Fitting a helical minibinder to a bacterial dehydrogenase

This site posed a problem of mixed chemistry. The target, a bacterial dehydrogenase or possibly one domain of it, offered helices rich in leucine and aromatic side chains, interspersed with charged residues and bordered by a proline-rich loop. A binder had to cover the nonpolar surface without stranding those polar groups.

Target sequence: MAGTLAQAADVELAVAHAKLFVGPFKLQAPPYGSLYLESQKRLMGDSTMEVLRMYQRAGLDLSSDFLDAPDHIAAELEFMYFLIARELQALRTGDREKAFGYLEMQREFHEKYLRPWIEPFVDRIRTASEHEFYTLLAMSLSTFIAKTPVPGTLPERADTLGTKYGAKNRA

Starting binder: MLKNDGDYEGLEEYMDAYFEMMEFRSEIEEEELDEEEKKASKKEKEEIKKKKEELKKRRKEEKELFKQRRYRITQLRELLKLLQ

Computed backbone of the complex, before any changes:
């Protein structure tokens, strides 16, 4: 009984996911920034190209097997993850100027290309789905993106281990 | 989706190790100031106490800023899983 209910719930969630975000029919909550940011509300709008340019400024491009638009929510979240990783890597090596550059990119991307469309997106999820899972997902997106600011300052760095024991490349 | 440079696998583990090292260095700095204070003149002790207060304040602020980044990393990874 419990295993059968869990399997049915998994199928139900997969179907709901497809209706919300994937297709093949009209999406209930299309996960693309340009559909909420642009006055024409079209895929591959000006904001989409600006997002792609931000990726390229950071030395990234879309993977050849990623068949979606650059401003898909998952790509945008992955970009934020990448930028945090680059900031922390730069801090570890003592390059505070580079770390600050990555922090500034986080703030710019968040304020221009992520935060402005997250509430309309979340509203679509809540309206279309009655599943508790997607209600919680919508709440998490809103809480994290709309209400959790990108930090404004770098952590202070007093670490001189690399210079004290000789400058060596990380392996 | 966005990979051209190799993965950042183990970022949370990397952050945790880095944070532990920062804490360790802060402990050493405090110990060095404590030892310096034992040998200091009265005037020098006031200056060292001021340095210790500044170190404590910076340590608290740095810890908070690191926790903010750790939280953001965890949230992003969880959201990415759920959106697949």
């Amino acid at each position: 009984m419990a295993g059968t209910l869990a399997q049915a719930a998994d199928v139900e969630l997969a179907v709901a996911h497809a209706k919300l975000f994937v297709g093949p029919f009209k999406l209930q909550a299309p996960p693309y920034g340009s559909l909420y940011l642009e006055s024409q509300k079209r895929l591959m709008g000006d904001s989409t190209m600006e997002v792609l340019r931000m990726y390229q400024r950071a030395g990234l491009d879309l993977s050849s097997d990623f068949l979606d638009a650059p401003d898909h929510i998952a790509a945008e979240l992955e970009f934020m993850y990448f930028l945090i990783a680059r900031e922390l890597q730069a801090l570890r090596t003592g390059d505070r100027e580079k770390a600050f550059g990555y922090l500034e990119m986080q703030r710019e991307f968040h304020e221009k290309y992520l935060r402005p469309w997250i509430e309309p997106f979340v509203d679509r999820i809540r309206t279309a789905s009655e599943h508790e899972f997607y209600t919680l997902l919508a709440m998490s997106l809103s809480t994290f993106i709309a209400k959790t600011p990108v930090p404004g300052t770098l952590p202070e760095r007093a670490d001189t281990l690399g210079t004290k024991y000789g400058a060596k490349n990380r392996a | 989706m966005l990979k051209n440079d190799g993965d950042y696998e183990g970022l949370e583990e990397y952050m945790d190790a880095y944070f532990e090292m920062m804490e360790f260095r802060s402990e050493i700095e405090e110990e060095e100031l404590d030892e310096e204070e034992k040998k200091a003149s009265k005037k020098e002790k006031e200056e060292i106490k001021k340095k210790k207060e500044e170190l404590k304040k910076r340590r608290k602020e740095e810890k908070e800023l690191f926790k903010q980044r750790r939280y953001r990393i965890t949230q992003l990874r969880e959201l990415l899983k759920l959106l697949q």

The 84-residue binder reached the target through an N-terminal loop and two helices. Each candidate was made from the running best and compared with it. All structures and effects on binding described here were computed, and none was tested by experiment.

The first candidate combined F66K and Y71Q in the second helix, where F66 had rested on target P155 and Y71 on target F144 and T148. It scored far below the starting design. No reliable pose emerged, so new contacts could not be assigned. Trading aromatic rings for flexible polar chains probably removed useful packing, though neither edit was tested alone.

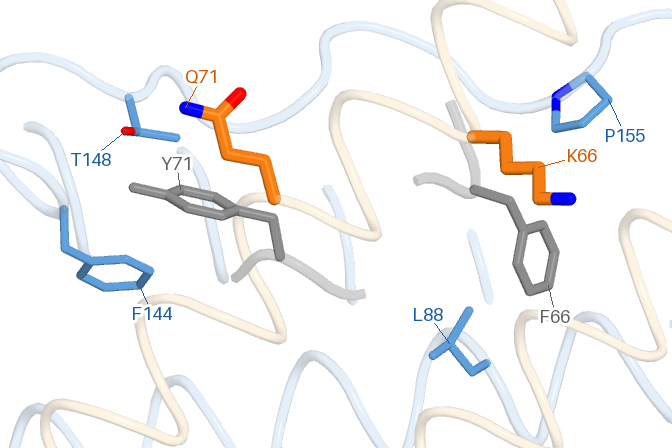
Y71Q and F66K beside target L88, F144, T148 and P155, with old side chains gray, new ones orange and target residues blue. Here and below, any dashes link polar atoms that lie close in one sampled model; the text counts only contacts that most of the models share.

Next came S26F, at a first-helix serine with no consistent target contact, and Q68N, at a second-helix glutamine that grazed target P151. The pair was predicted to be helpful and became the running best. F26 lay against target R157, while N68 packed on target P151 and hydrogen-bonded to the backbone of target P149. A short amide may suit the exposed backbone of this loop, but the added ring could also have contributed.

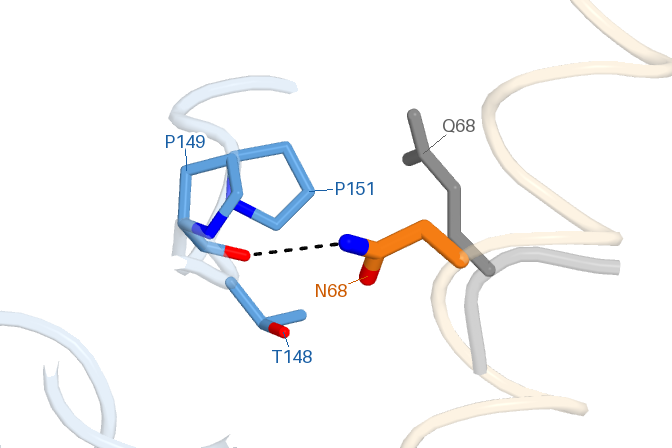
Q68N with target T148, P149 and P151.

R77G removed a second-helix side chain that only brushed target Y81. The edit was predicted to be harmless but brought no gain, and was not kept. Glycine stayed just as marginally in touch, suggesting that the arginine had added little.

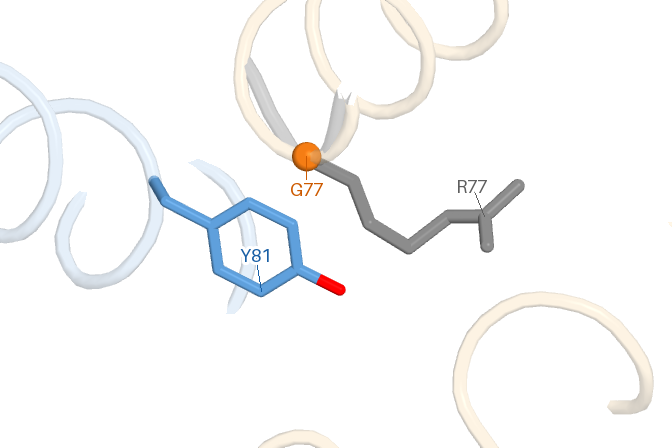
R77G next to target Y81.

L11V and M22E both altered the first helix, where L11 had packed on target Y81 and A85 and M22 had hardly reached target R157. This candidate scored above the running best and replaced it. V11 kept the same partners with a smaller side chain, and E22 formed a salt bridge with target R157. Charge pairing was a plausible source of the gain, although the edits were not separated.

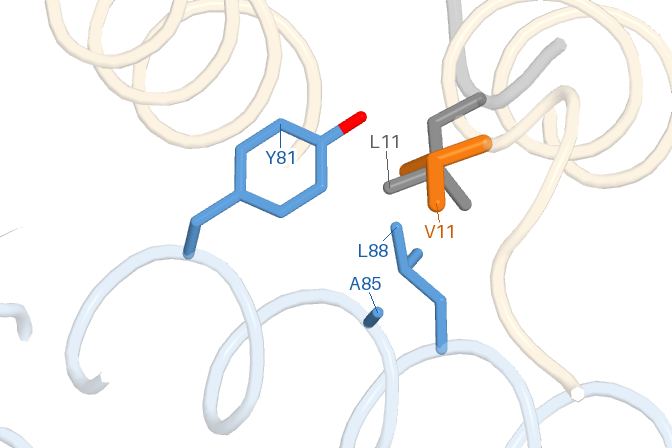
L11V among target Y81, A85 and L88.

L2Y was paired with R77I. In the N-terminal loop, L2 had nestled among target Y55, L62, E78, F79 and F82, with a backbone hydrogen bond to that glutamate; binder R77 now leaned on target Y81. The combination was predicted to be very harmful. The pose shifted, Y2 touched target L60, E78 and F79 without the hydrogen bond, and binder I77 found no steady partner. Since glycine had been tolerated at 77, the likelier culprit was a tyrosine too bulky for the leucine's pocket.

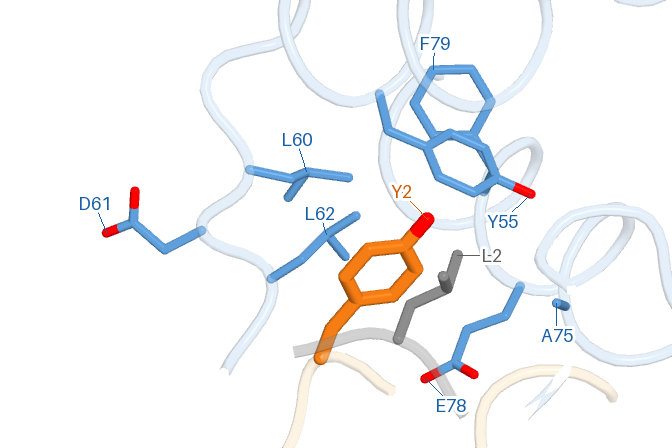
L2Y with target Y55, L60, L62, E78 and F79.

Another candidate carried E32L, at a first-helix position without steady contact, and L79K, at a second-helix leucine seated on target S140, L141 and F144. It scored below the running best. The binder adopted a different pose, with K79 against target F133 and L32 against target E156 and A158. Placing a charge on a largely nonpolar patch may have displaced the helix, though E32L could have shared the blame.

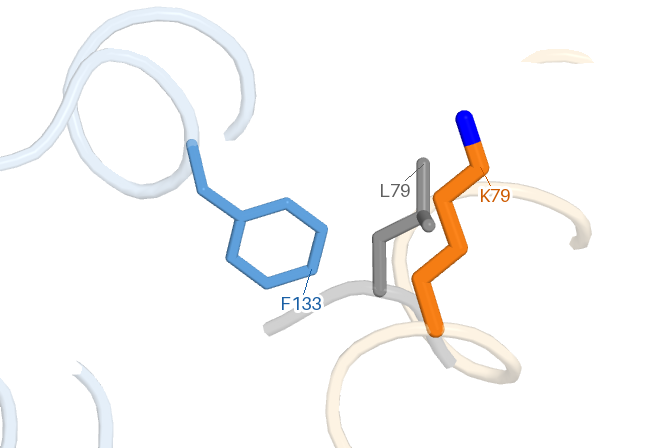
L79K near target F133, with the old binder superimposed on the new pose.

M1V and I28L followed. M1 had packed on target F66, A74, A75 and E78 and made a backbone hydrogen bond with target S63, whereas I28, in the first helix, had no regular partner. The candidate scored level with the running best and was set aside. V1 only skimmed target D61, L62 and S63, and L28 reached target Y165. Either the methionine mattered less than its contacts implied, or the new packing offset its loss.

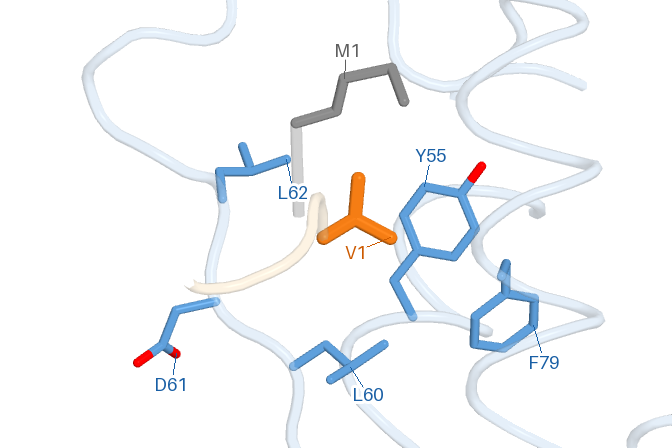
M1V by target Y55, L60, D61, L62 and F79, with the old binder overlaid on the new pose.

D5V changed a loop residue with no steady contact, and R25I replaced a first-helix arginine lying near the like charge of target R157. Together they were predicted to be harmless, and neither was carried forward. V5 packed on target F82 and I25 on target Y165. The contacts did not explain why added packing and relief of a possible repulsion yielded nothing.

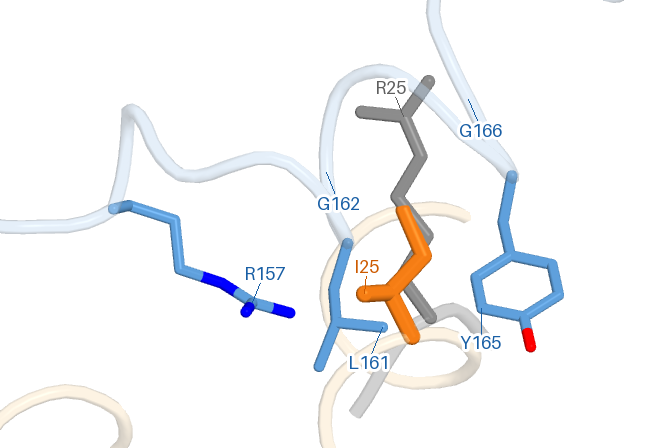
R25I alongside target R157, L161 and Y165.

Y14E replaced a first-helix tyrosine that lay on target L88. On its own, this edit was predicted to be helpful, and it joined the running best. E14 formed a salt bridge with target R92, while binder Y18 picked up contact with target L88. The position apparently served better as a partner for the arginine, with a neighboring ring covering the leucine.

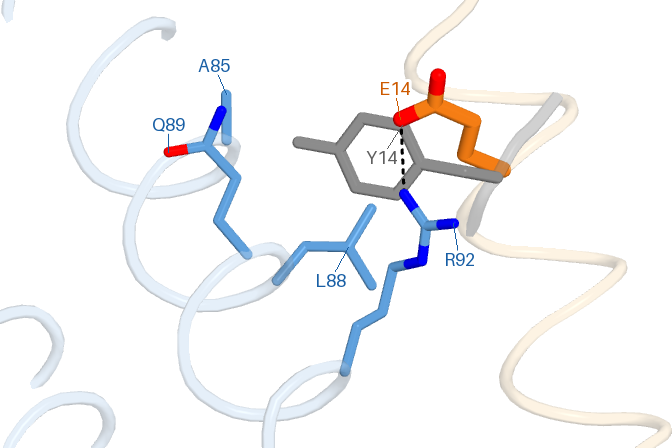
Y14E with target A85, L88, Q89 and R92.

Y8P arrived with E62L. Loop residue Y8 had packed on target F82 and A85 and hydrogen-bonded to target Y81 and R86; E62, in the second helix, had touched target P155. The candidate scored below the running best. P8 scarcely reached the tyrosine's packing partners, binder L62 stayed on target P155, and the salt bridge from binder E22 disappeared. Proline could not reproduce the tyrosine's reach or hydrogen bonding, but the pairing left its share of the loss uncertain.

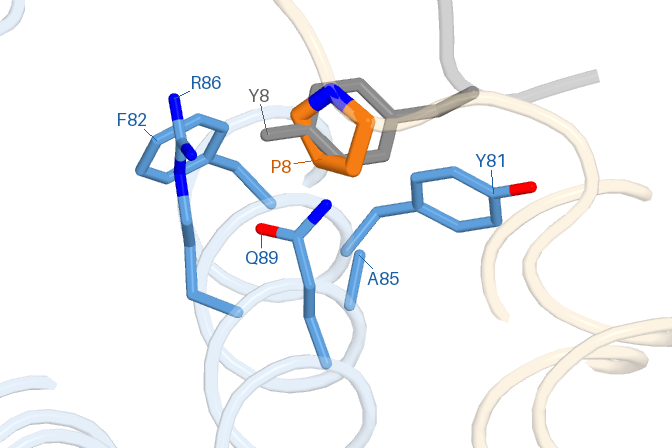
Y8P facing target Y81, F82, A85 and R86.

L65Y enlarged a second-helix residue that sat against target P151, L154 and P155. The edit was predicted to be neutral and was not retained. Y65 kept those partners, reached target L103 and hydrogen-bonded to target E87. Binder M15 and R69 lost packing on target L88 and E87, respectively, so the gains may have been cancelled elsewhere.

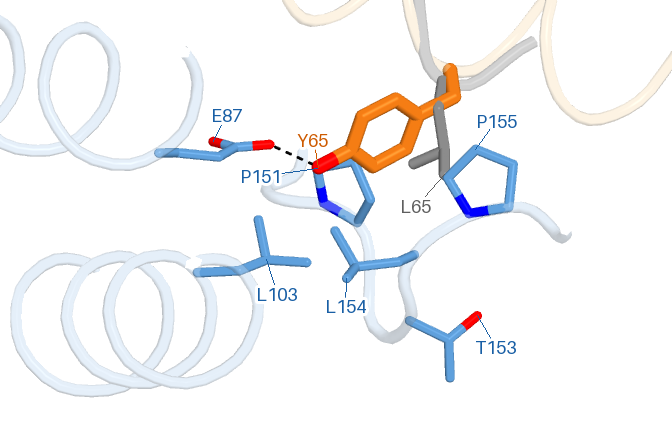
L65Y amid target E87, L103, P151, L154 and P155.

R58G and L82M both fell in the second helix, where R58 had contacted target E156 and L82 had packed on target F133 and L137. This candidate scored far below the running best. G58 made only glancing contact with target L161, while M82 kept the leucine's partners and added target L136. Glycine might have loosened the helix and removed a useful positive charge, but the contacts alone did not account for so large a drop or assign it to either edit.

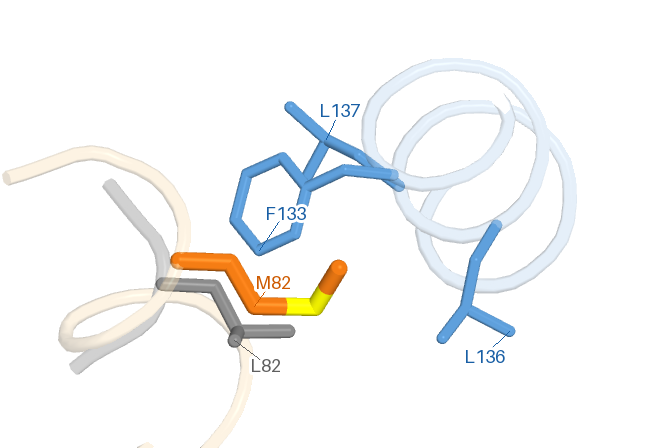
L82M against target F133, L136 and L137.

E62A was combined with I73F, changing the glutamate on target P155 and a second-helix isoleucine on target Y81 and I84. The pair was predicted to be harmless, and the running best stood. A62 lost steady contact, and F73 kept the isoleucine's partners. There seemed to be room for a ring at 73, and the glutamate appeared dispensable unless the edits offset each other.

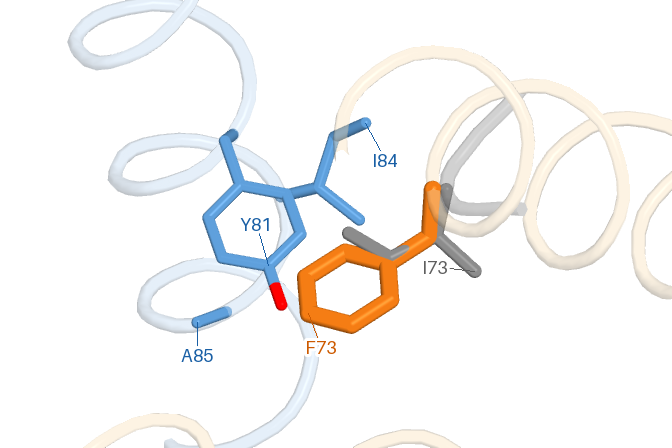
I73F with target Y81, I84 and A85.

E62L was then tried alone, again replacing the glutamate that touched target P155. It was predicted to be harmful. The leucine only grazed that proline, and, as in the Y8P candidate, binder Y18 left target L88 and binder E22 lost its salt bridge. This edit could therefore have explained the earlier decline without Y8P. Because alanine had been tolerated alongside I73F, the trouble may have been a larger nonpolar group in charged surroundings rather than loss of the acid.

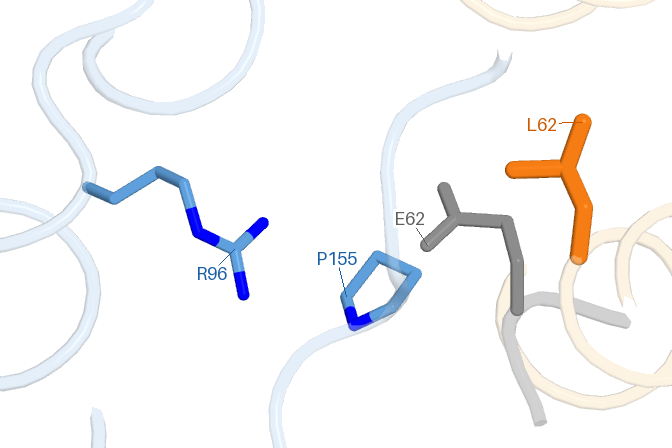
E62L near target R96 and P155.

Y18W enlarged the first-helix ring that packed on target L88, L91 and R92. It scored below the running best. W18 touched the same residues, but binder L65 lost target L154, and binder E62 sat close to the like charge of target E156. The larger ring may have nudged neighboring contacts out of place without gaining a partner.

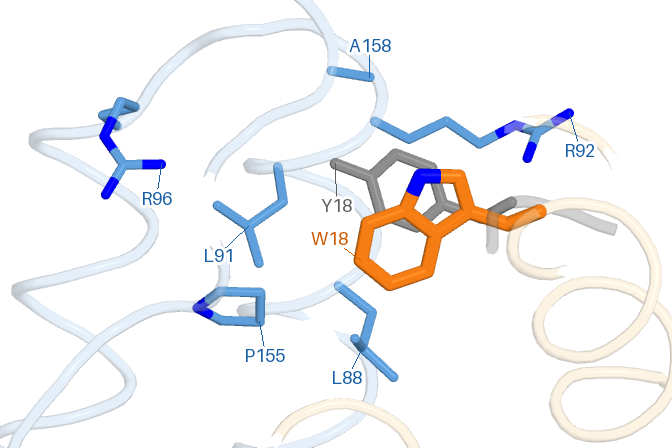
Y18W among target L88, L91, R92 and R96.

The best design overall carried L11V, Y14E, M22E, S26F and Q68N. It scored far above the starting design, with a confidently predicted interface, although F26 no longer appeared among its steady contacts.

Final binder: MLKNDGDYEGVEEEMDAYFEMEEFRFEIEEEELDEEEKKASKKEKEEIKKKKEELKKRRKEEKELFKNRRYRITQLRELLKLLQ

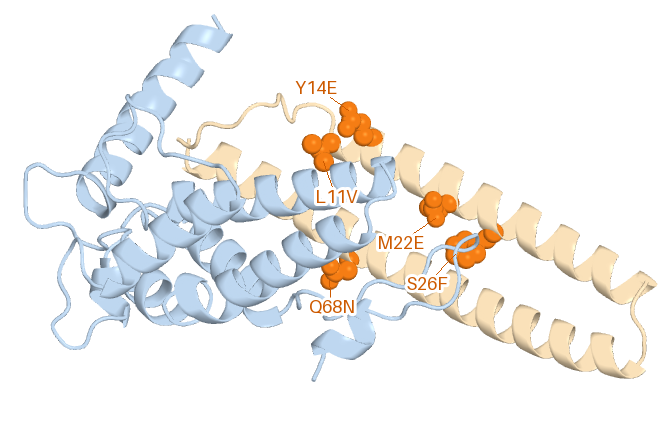
The final complex, with the target pale blue, the binder pale orange and side chains that differ from the start as orange spheres.

The predictions favored a nonpolar core with matched polar groups around it. On the binder, L76, L79, L80, L82 and L83 covered the target's helices, Y71 lay on target F144, and L2 filled the pocket by target Y55 and F79. Several of these were never varied, so their importance was inferred from contacts. Binder R69 paired with target E87, and binder R72 hydrogen-bonded to target Q106. Around this core, the best-supported choice was glutamate at binder position 14 facing target R92. Glutamate at 22 facing target R157 and asparagine at 68 beside the target P149 backbone were favored only as members of pairs.

The predictions also favored tyrosine over tryptophan at binder position 18 and argued against leucine at 62. With less certainty, since these came from paired edits, they discouraged a bulky ring at 2, a charge at 79, polar replacements for the rings at 66 and 71, and glycine at 58 together with methionine at 82. Extra contacts were not enough in themselves: the modelled target preferred side chains that matched its local charge and left the existing packing in place.